Biochemist: A leucine sits on a loop between helices in our target, a PE family protein from Umezawaea, and a nanobody is designed against the surface around it.

The target sequence is: MSIDNADPVAVLRTAVQVASAPLFRLNDQPSRRPSPVVGEAVNRALGAFVATARPVQAQLAALISADPLGPVATAVNHVRLAFGHFGTDEDRLDAACAELDAARKALDGQEAEDLPNLHPPIRG

The starting nanobody is: QVQLQESGGGLVQPGGSLTLSCAASGYWSSIFIIGWFRQAPGKENEGVAAIFLGNGVTTYADSVKGRFTISRDNAKDTVYLRMNSLKPEDTAIYYCASSLSSVSVSRRDFYWGQGTQVTVSS

The predicted pose of the binder on its target:
Amino acid sequence: MSIDNADPVAVLRTAVQVASAPLFRLNDQPSRRPSPVVGEAVNRALGAFVATARPVQAQLAALISADPLGPVATAVNHVRLAFGHFGTDEDRLDAACAELDAARKALDGQEAEDLPNLHPPIRG
Amino acid sequence: QVQLQESGGGLVQPGGSLTLSCAASGYWSSIFIIGWFRQAPGKENEGVAAIFLGNGVTTYADSVKGRFTISRDNAKDTVYLRMNSLKPEDTAIYYCASSLSSVSVSRRDFYWGQGTQVTVSS
């Protein structure tokens, strides 16, 4: 799907959501499936993220360069952590859920404050 | 509490090099992101470069890519900004800044150093 005029932050938020929602459901089930089902779900979530974010990849890179310590850079780093964890398939699921939730939170906080800090805060 | 002390600023000719240091005292192992902002006279401050200490990933502003390098020395709780091929437009006060929070990235949540002046002039 091409989203030529879509807001790249909104697309990133959607990519995080489409990756995380199935994993959160799997993690919340009272009776979980065996490890191979869990591992396949984590791999599919990565694929869903990549497919959803691909149309805005260059725009996301530009946003990171515009604000290297900002929420887009932070969220993208959380996604890297979500899918770069070594361990059992259950460890990978736990890490993916935690890190994707953190990515979502970083993006949710982007609109809370956009004032430049021209000087260090006054210390009391 | 995290305290950040910048050093290494100075006056340099165009094309020259400087290395800035930021020594963090206190809570190095709890820092999620640390990096540099700069503020030129009459301009808003801008992010320059950052490193995420958990996995070593770095980010750079387009205006400094290929010229500046951020790095760390975990043994000294220090981050460095090596600046090469300096231009007059790099003239600014450079501030080291860090956050312990992985989910709040407002500049109000950053710890800030006092700044070190970099002046690039013939």

How do they meet?

Structural biologist: That leucine, Leu69, lies against the binder's Ile33, Phe37, Ala50 and Phe110, while CDR residues also cover the following helix. Every structure and change in binding here is computed, not measured. Numbering runs sequentially along each chain, without an antibody scheme. Each step is compared with the working design, the best so far.

Biochemist: Binder Ala50, in CDR2, rests against target Leu69. Is Ala50Val harmful or helpful?

Structural biologist: Very harmful, the prediction says. No reliable bound arrangement emerges, so we keep alanine. Probably a branched side chain has no room beside that leucine.

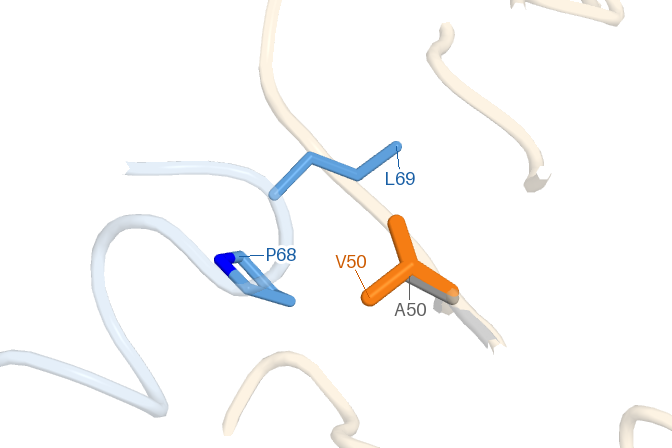
Ala50Val is overlaid on the earlier pose by target Pro68 and Leu69, with the old side chain gray, the new one orange and target residues blue. Only one of the repeated predictions is pictured each time, with dashes for its possible hydrogen bonds; a bond that most other predictions lack is treated as absent in the text.

Biochemist: Next come Phe32Tyr, Phe52Ser and Ser106Arg together. Binder Phe32 contacts target Thr74 and His78, Phe52 covers target Ala73, Thr74 and Asn77, and Ser106 grazes target Glu113. Should this variant bind worse than the working design?

Structural biologist: Yes, it is predicted to be far worse, with no convincing placement. Taking an aromatic ring off the helix could be responsible, but the swaps can't be separated.

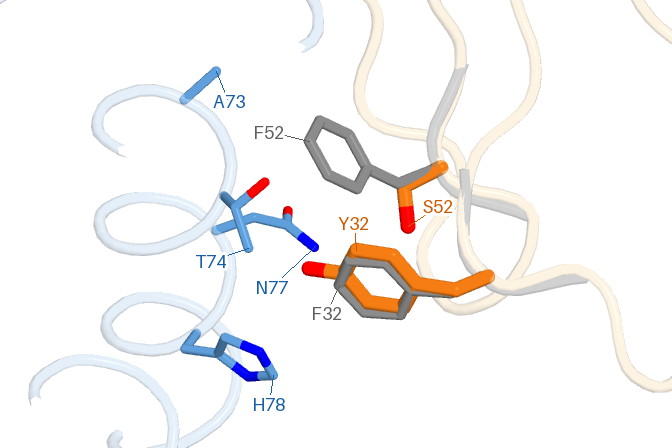
Phe32Tyr and Phe52Ser are overlaid on the earlier pose near target Ala73, Thr74, Asn77 and His78.

Biochemist: Binder Val57 only brushes target Asn77 and Arg80, Ser102 makes a backbone hydrogen bond to target His78, and Ser106 skims target Glu113. Would Val57Met, Ser102Gly and Ser106Glu together make binding worse or better?

Structural biologist: Much worse in the model, which can't settle on a complex. Glycine might loosen CDR3, or the new glutamate might repel target Glu113. We stay with the starting sequence.

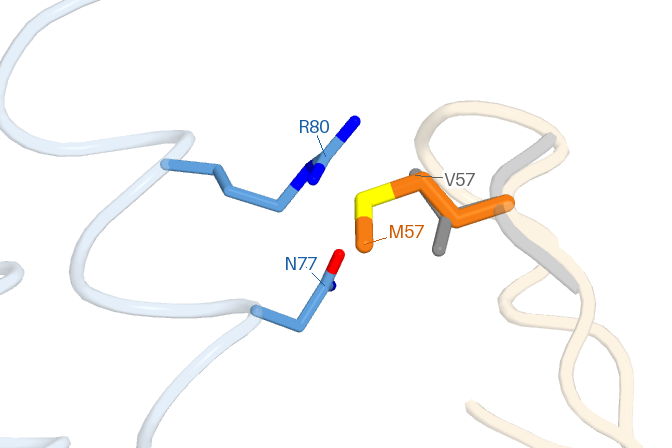
Val57Met is overlaid on the earlier pose beside target Asn77 and Arg80.

Biochemist: So if I introduce only Val57Met, at that light CDR2 contact with target Asn77 and Arg80, does binding go down?

Structural biologist: No, predicted binding goes up, and this becomes the working design. Methionine lies properly against both residues, presumably because its longer, flexible chain spans a gap that valine leaves. That points to the other swaps as the trouble in the previous step.

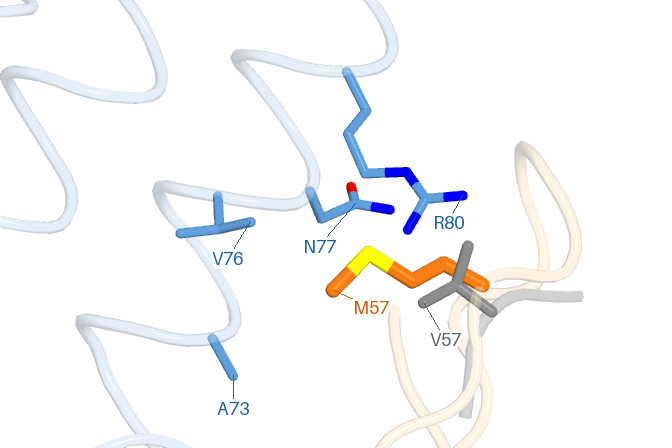
Val57Met is shown with target Ala73, Val76, Asn77 and Arg80.

Biochemist: Binder Ser102, in CDR3, has that backbone bond to target His78. If Ser102Arg goes in, is the complex more or less stable?

Structural biologist: More stable, as computed, so we carry it forward with Met57. Arginine keeps the bond, leans on His78 and forms a salt bridge with target Glu99. Its length and positive charge seem to let it engage both residues.

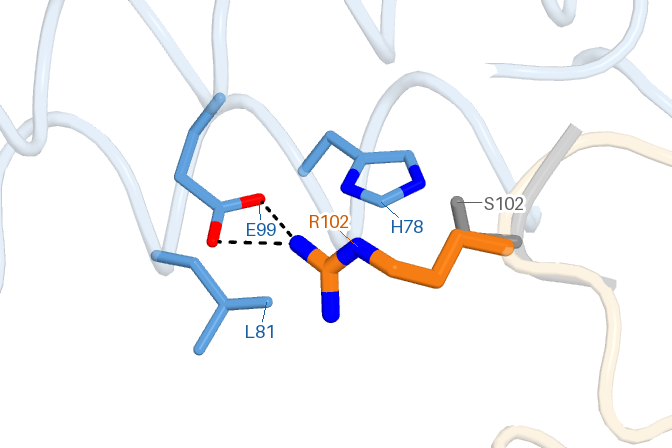
Ser102Arg appears with target His78, Leu81 and Glu99.

Biochemist: Binder Arg108, in CDR3, pairs with target Glu113 in the starting design but has no lasting contact in the working design. Does Arg108Lys hurt or help?

Structural biologist: Neither, apparently: predicted binding is about the same, and arginine stays. Lysine merely grazes target Asn117, Pro121 and Arg123. Exchanging positive side chains at such a loose contact probably matters little.

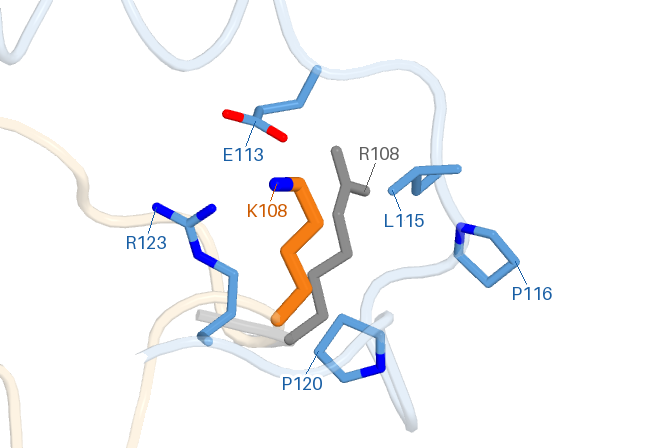
Arg108Lys is shown with the old binder superimposed, near target Glu113, Leu115, Pro116, Pro120 and Arg123.

Biochemist: Binder Ile34, in CDR1, makes no consistent contact with the target. Should we expect Ile34Met to bind worse?

Structural biologist: No, expect about the same, so we retain isoleucine. Methionine doesn't engage the target either, which likely explains it.

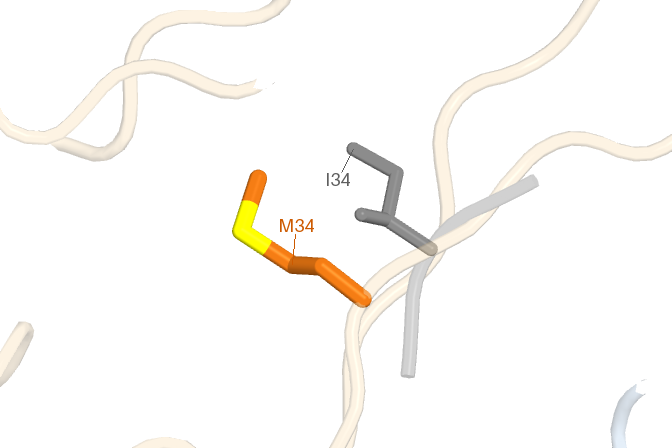
Ile34Met is shown with no target residue close enough to draw.

Biochemist: Binder Val103, in CDR3, sits against target Ala102 and Lys105. Hypothetically, would Val103Ile make binding worse or better?

Structural biologist: Neither, by the prediction, and valine remains. Isoleucine keeps both contacts and also reaches target Gln110, so an added contact need not bring a gain.

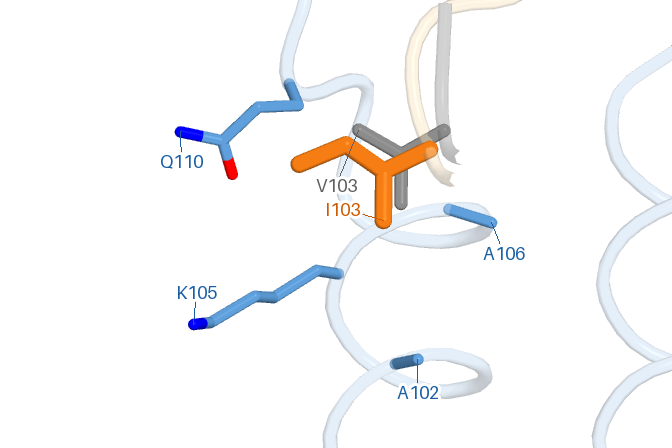
Val103Ile is shown with the old binder superimposed, beside target Ala102, Lys105, Ala106 and Gln110.

Biochemist: Back to binder Ala50, against target Leu69. If I introduce Ala50Thr, does binding drop?

Structural biologist: Yes, predicted binding drops sharply, with no trustworthy pose. Threonine branches close to the backbone just as valine does. Since both fare badly despite their different polarity, I suspect crowding.

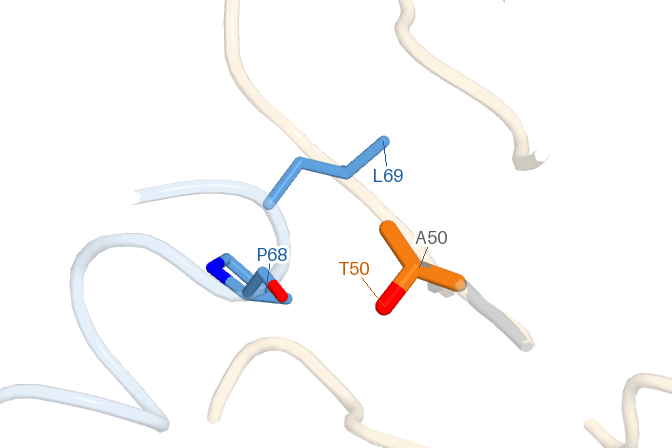
Ala50Thr is overlaid on the earlier pose next to target Pro68 and Leu69.

Biochemist: Binder Phe52, in CDR2, lies across target Ala73, Thr74 and Asn77. With Phe52Tyr, would the complex be more or less stable?

Structural biologist: Far less stable in the model, and its arrangement is uncertain. Tyrosine adds only a hydroxyl, so the ring's tip may lack either room or a partner for a polar group.

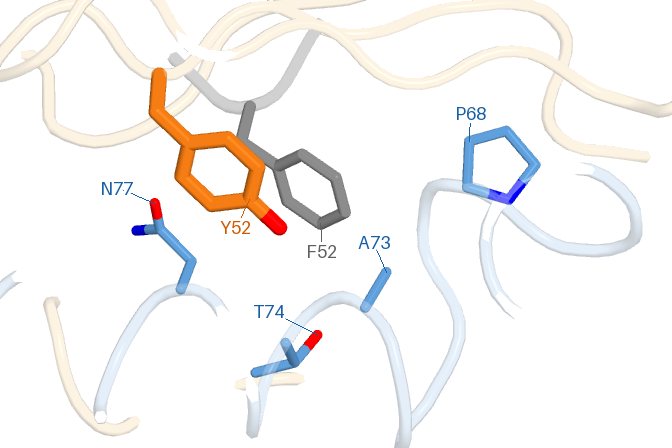
Phe52Tyr is drawn with target Pro68, Ala73, Thr74 and Asn77.

Biochemist: Binder Thr59, also in CDR2, touches target Ile64 and Pro68 and hydrogen-bonds to that proline's backbone. Is Thr59Trp harmful or helpful?

Structural biologist: Strongly harmful, as predicted, with no dependable docking. Tryptophan removes the small hydroxyl-bearing side chain and probably pushes too much bulk against the target loop. Threonine stays.

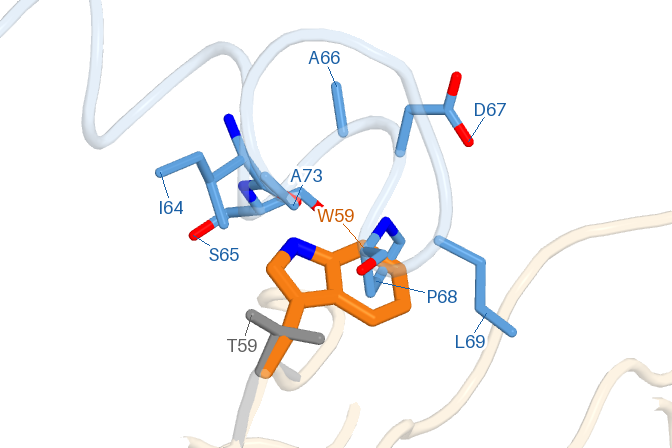
Thr59Trp is overlaid on the earlier pose along target Ile64 through Leu69 and Ala73.

Biochemist: Binder Arg102 holds target His78 and Glu99. For deciding what to keep, should Arg102Thr bind worse than the working design?

Structural biologist: Yes, it is expected to bind far worse. Threonine preserves the backbone bond and packing with His78 but loses the salt bridge. That suggests the charge pair matters, though it may not explain the whole drop, since serine lacks it too.

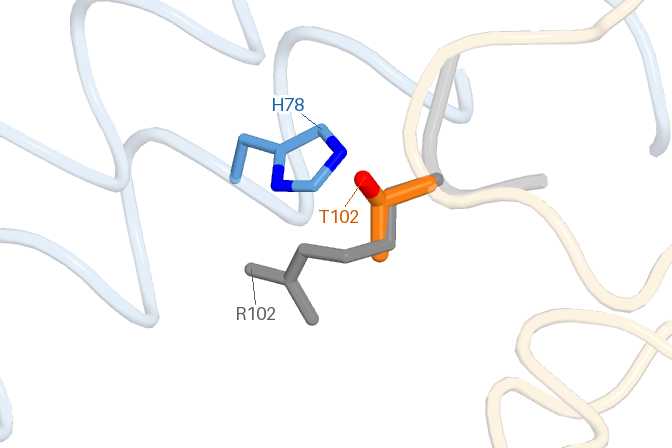
Arg102Thr is shown with the old binder superimposed, beside target His78.

Biochemist: Binder Ile33 touches target Leu69, Phe52 covers target Ala73, Thr74 and Asn77, and Arg102 spans target His78 and Glu99. Would Ile33Val, Phe52Asp and Arg102Ser together be worse or better?

Structural biologist: Much worse for predicted binding, and no clear complex forms. Serine gives back the arginine's gain, and aspartate puts a charge where a nonpolar ring sits. Both plausibly hurt, but each swap's share is unknown.

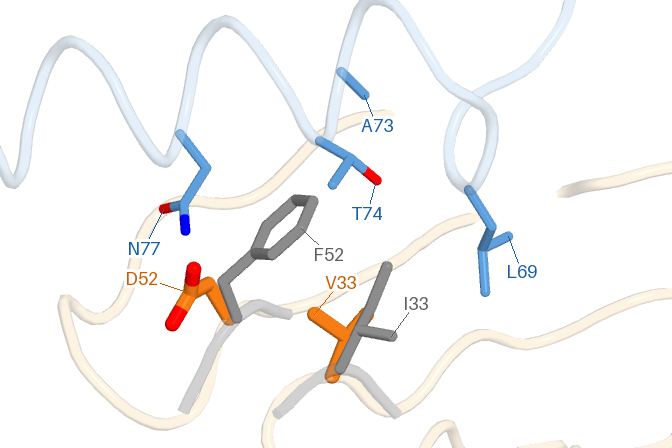
Phe52Asp and Ile33Val are overlaid on the earlier pose near target Leu69, Ala73, Thr74 and Asn77.

Biochemist: Binder Ile33 meets target Leu69, Val105 in CDR3 rests on target Gly70 and Pro71, and Arg108 has no regular partner. If I introduce Ile33Ala, Val105Met and Arg108Lys, does binding go down?

Structural biologist: No, computed binding goes up, and all three enter the working design. Ala33 still touches Leu69, Met105 lies on target Leu69, Gly70 and Thr74, and Lys108 brushes target Leu118. Elsewhere, binder Ala50 gains target Pro68, binder Phe52 reaches Leu69, and binder Arg107 recovers its original salt bridge with target Asp67. Perhaps shrinking one side chain and lengthening another seats the loop better, though no single swap can take the credit.

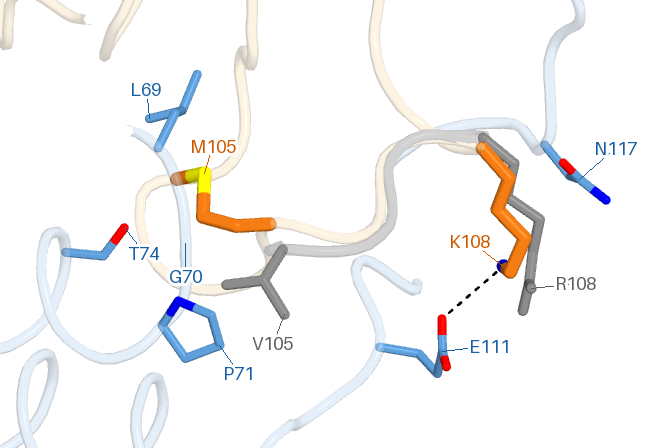
Val105Met and Arg108Lys are shown with the old binder superimposed, among target Leu69, Gly70, Pro71, Thr74, Glu111 and Asn117.

Biochemist: Binder Arg102 still engages target His78 and Glu99. If Arg102Leu goes in, is the complex more or less stable?

Structural biologist: Much less stable, the model suggests, and it offers no credible pose. Leucine can't pair with Glu99, so nonpolar bulk seems a poor substitute for arginine's reach and charge.

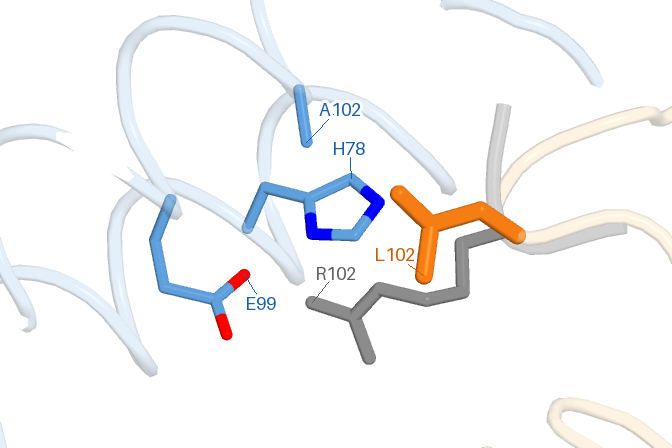
Arg102Leu is overlaid on the earlier pose by target His78, Glu99 and Ala102.

Biochemist: Binder Phe52 now contacts target Leu69, Ala73, Thr74 and Asn77, Arg102 has target His78 and Glu99, and Lys108 skims target Leu118. Is combining Phe52Ser, Arg102Gly and Lys108Ser harmful or helpful?

Structural biologist: Very harmful, going by the prediction, which leaves the binder's placement unresolved. Losing both the ring and the salt bridge is a likely cause, although this step isolates neither.

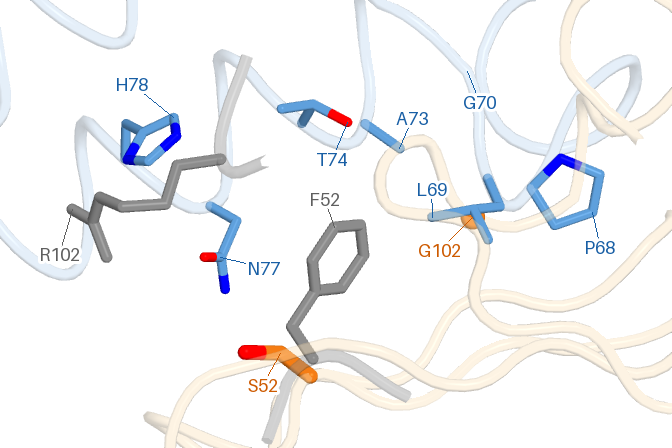
Phe52Ser and Arg102Gly are overlaid on the earlier pose near target residues including Leu69, Ala73, Thr74, Asn77 and His78.

Biochemist: Binder Lys108 has just that glancing contact with target Leu118. Should the reversal, Lys108Arg, bind worse than the working design?

Structural biologist: No, it is predicted to bind about the same, so lysine stays. Arginine makes a backbone hydrogen bond to target Asn117, while binder Ala33 loses touch with target Leu69. The exchange is neutral in both directions, suggesting that the earlier gain comes from Ile33Ala, Val105Met or both.

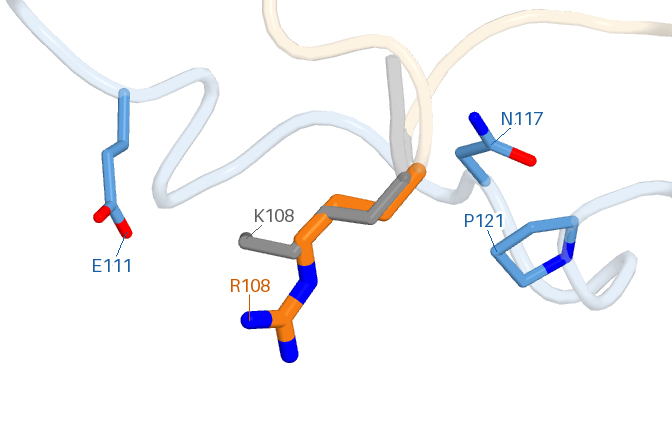
Lys108Arg is drawn with target Glu111, Asn117 and Pro121.

Biochemist: Which design comes out best overall?

Structural biologist: The one carrying Ile33Ala, Val57Met, Ser102Arg, Val105Met and Arg108Lys. It is predicted to bind far better than the start, with a confidently modelled interface.

Its sequence is: QVQLQESGGGLVQPGGSLTLSCAASGYWSSIFAIGWFRQAPGKENEGVAAIFLGNGMTTYADSVKGRFTISRDNAKDTVYLRMNSLKPEDTAIYYCASSLSRVSMSRKDFYWGQGTQVTVSS

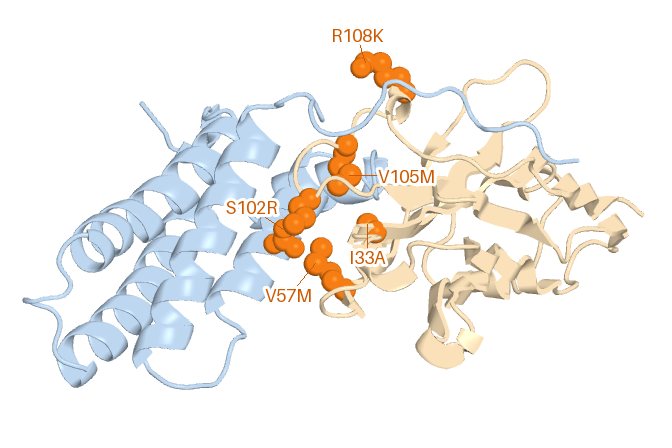
The whole final complex shows the target in pale blue, the binder in pale orange and the side chains that differ from the start as orange spheres.

Biochemist: What does this target want from a binder, then?

Structural biologist: The predictions favor a close nonpolar fit around target Leu69, made by binder Ala33, Phe37, Ala50, Phe52, Met105 and Phe110. Polar contacts flank it: binder Thr59 bonds to the backbone of target Pro68, binder Arg107 pairs with target Asp67, and binder Asp62 and Lys65 bond to target Ser65.

Along the helices, they favor reach. Methionine at binder position 57 extends to target Val76, Asn77 and Arg80, and a long, positive arginine at 102 links target His78 and Glu99. Binder Phe32 and Asn55 also contact this face, though neither is changed alone.

Binder positions 34, 103 and 108 tolerate the conservative swaps tried, without benefit. The predictions argue against branched side chains at 50, tryptophan's bulk at 59, giving up arginine at 102, and replacing Phe52, even with tyrosine.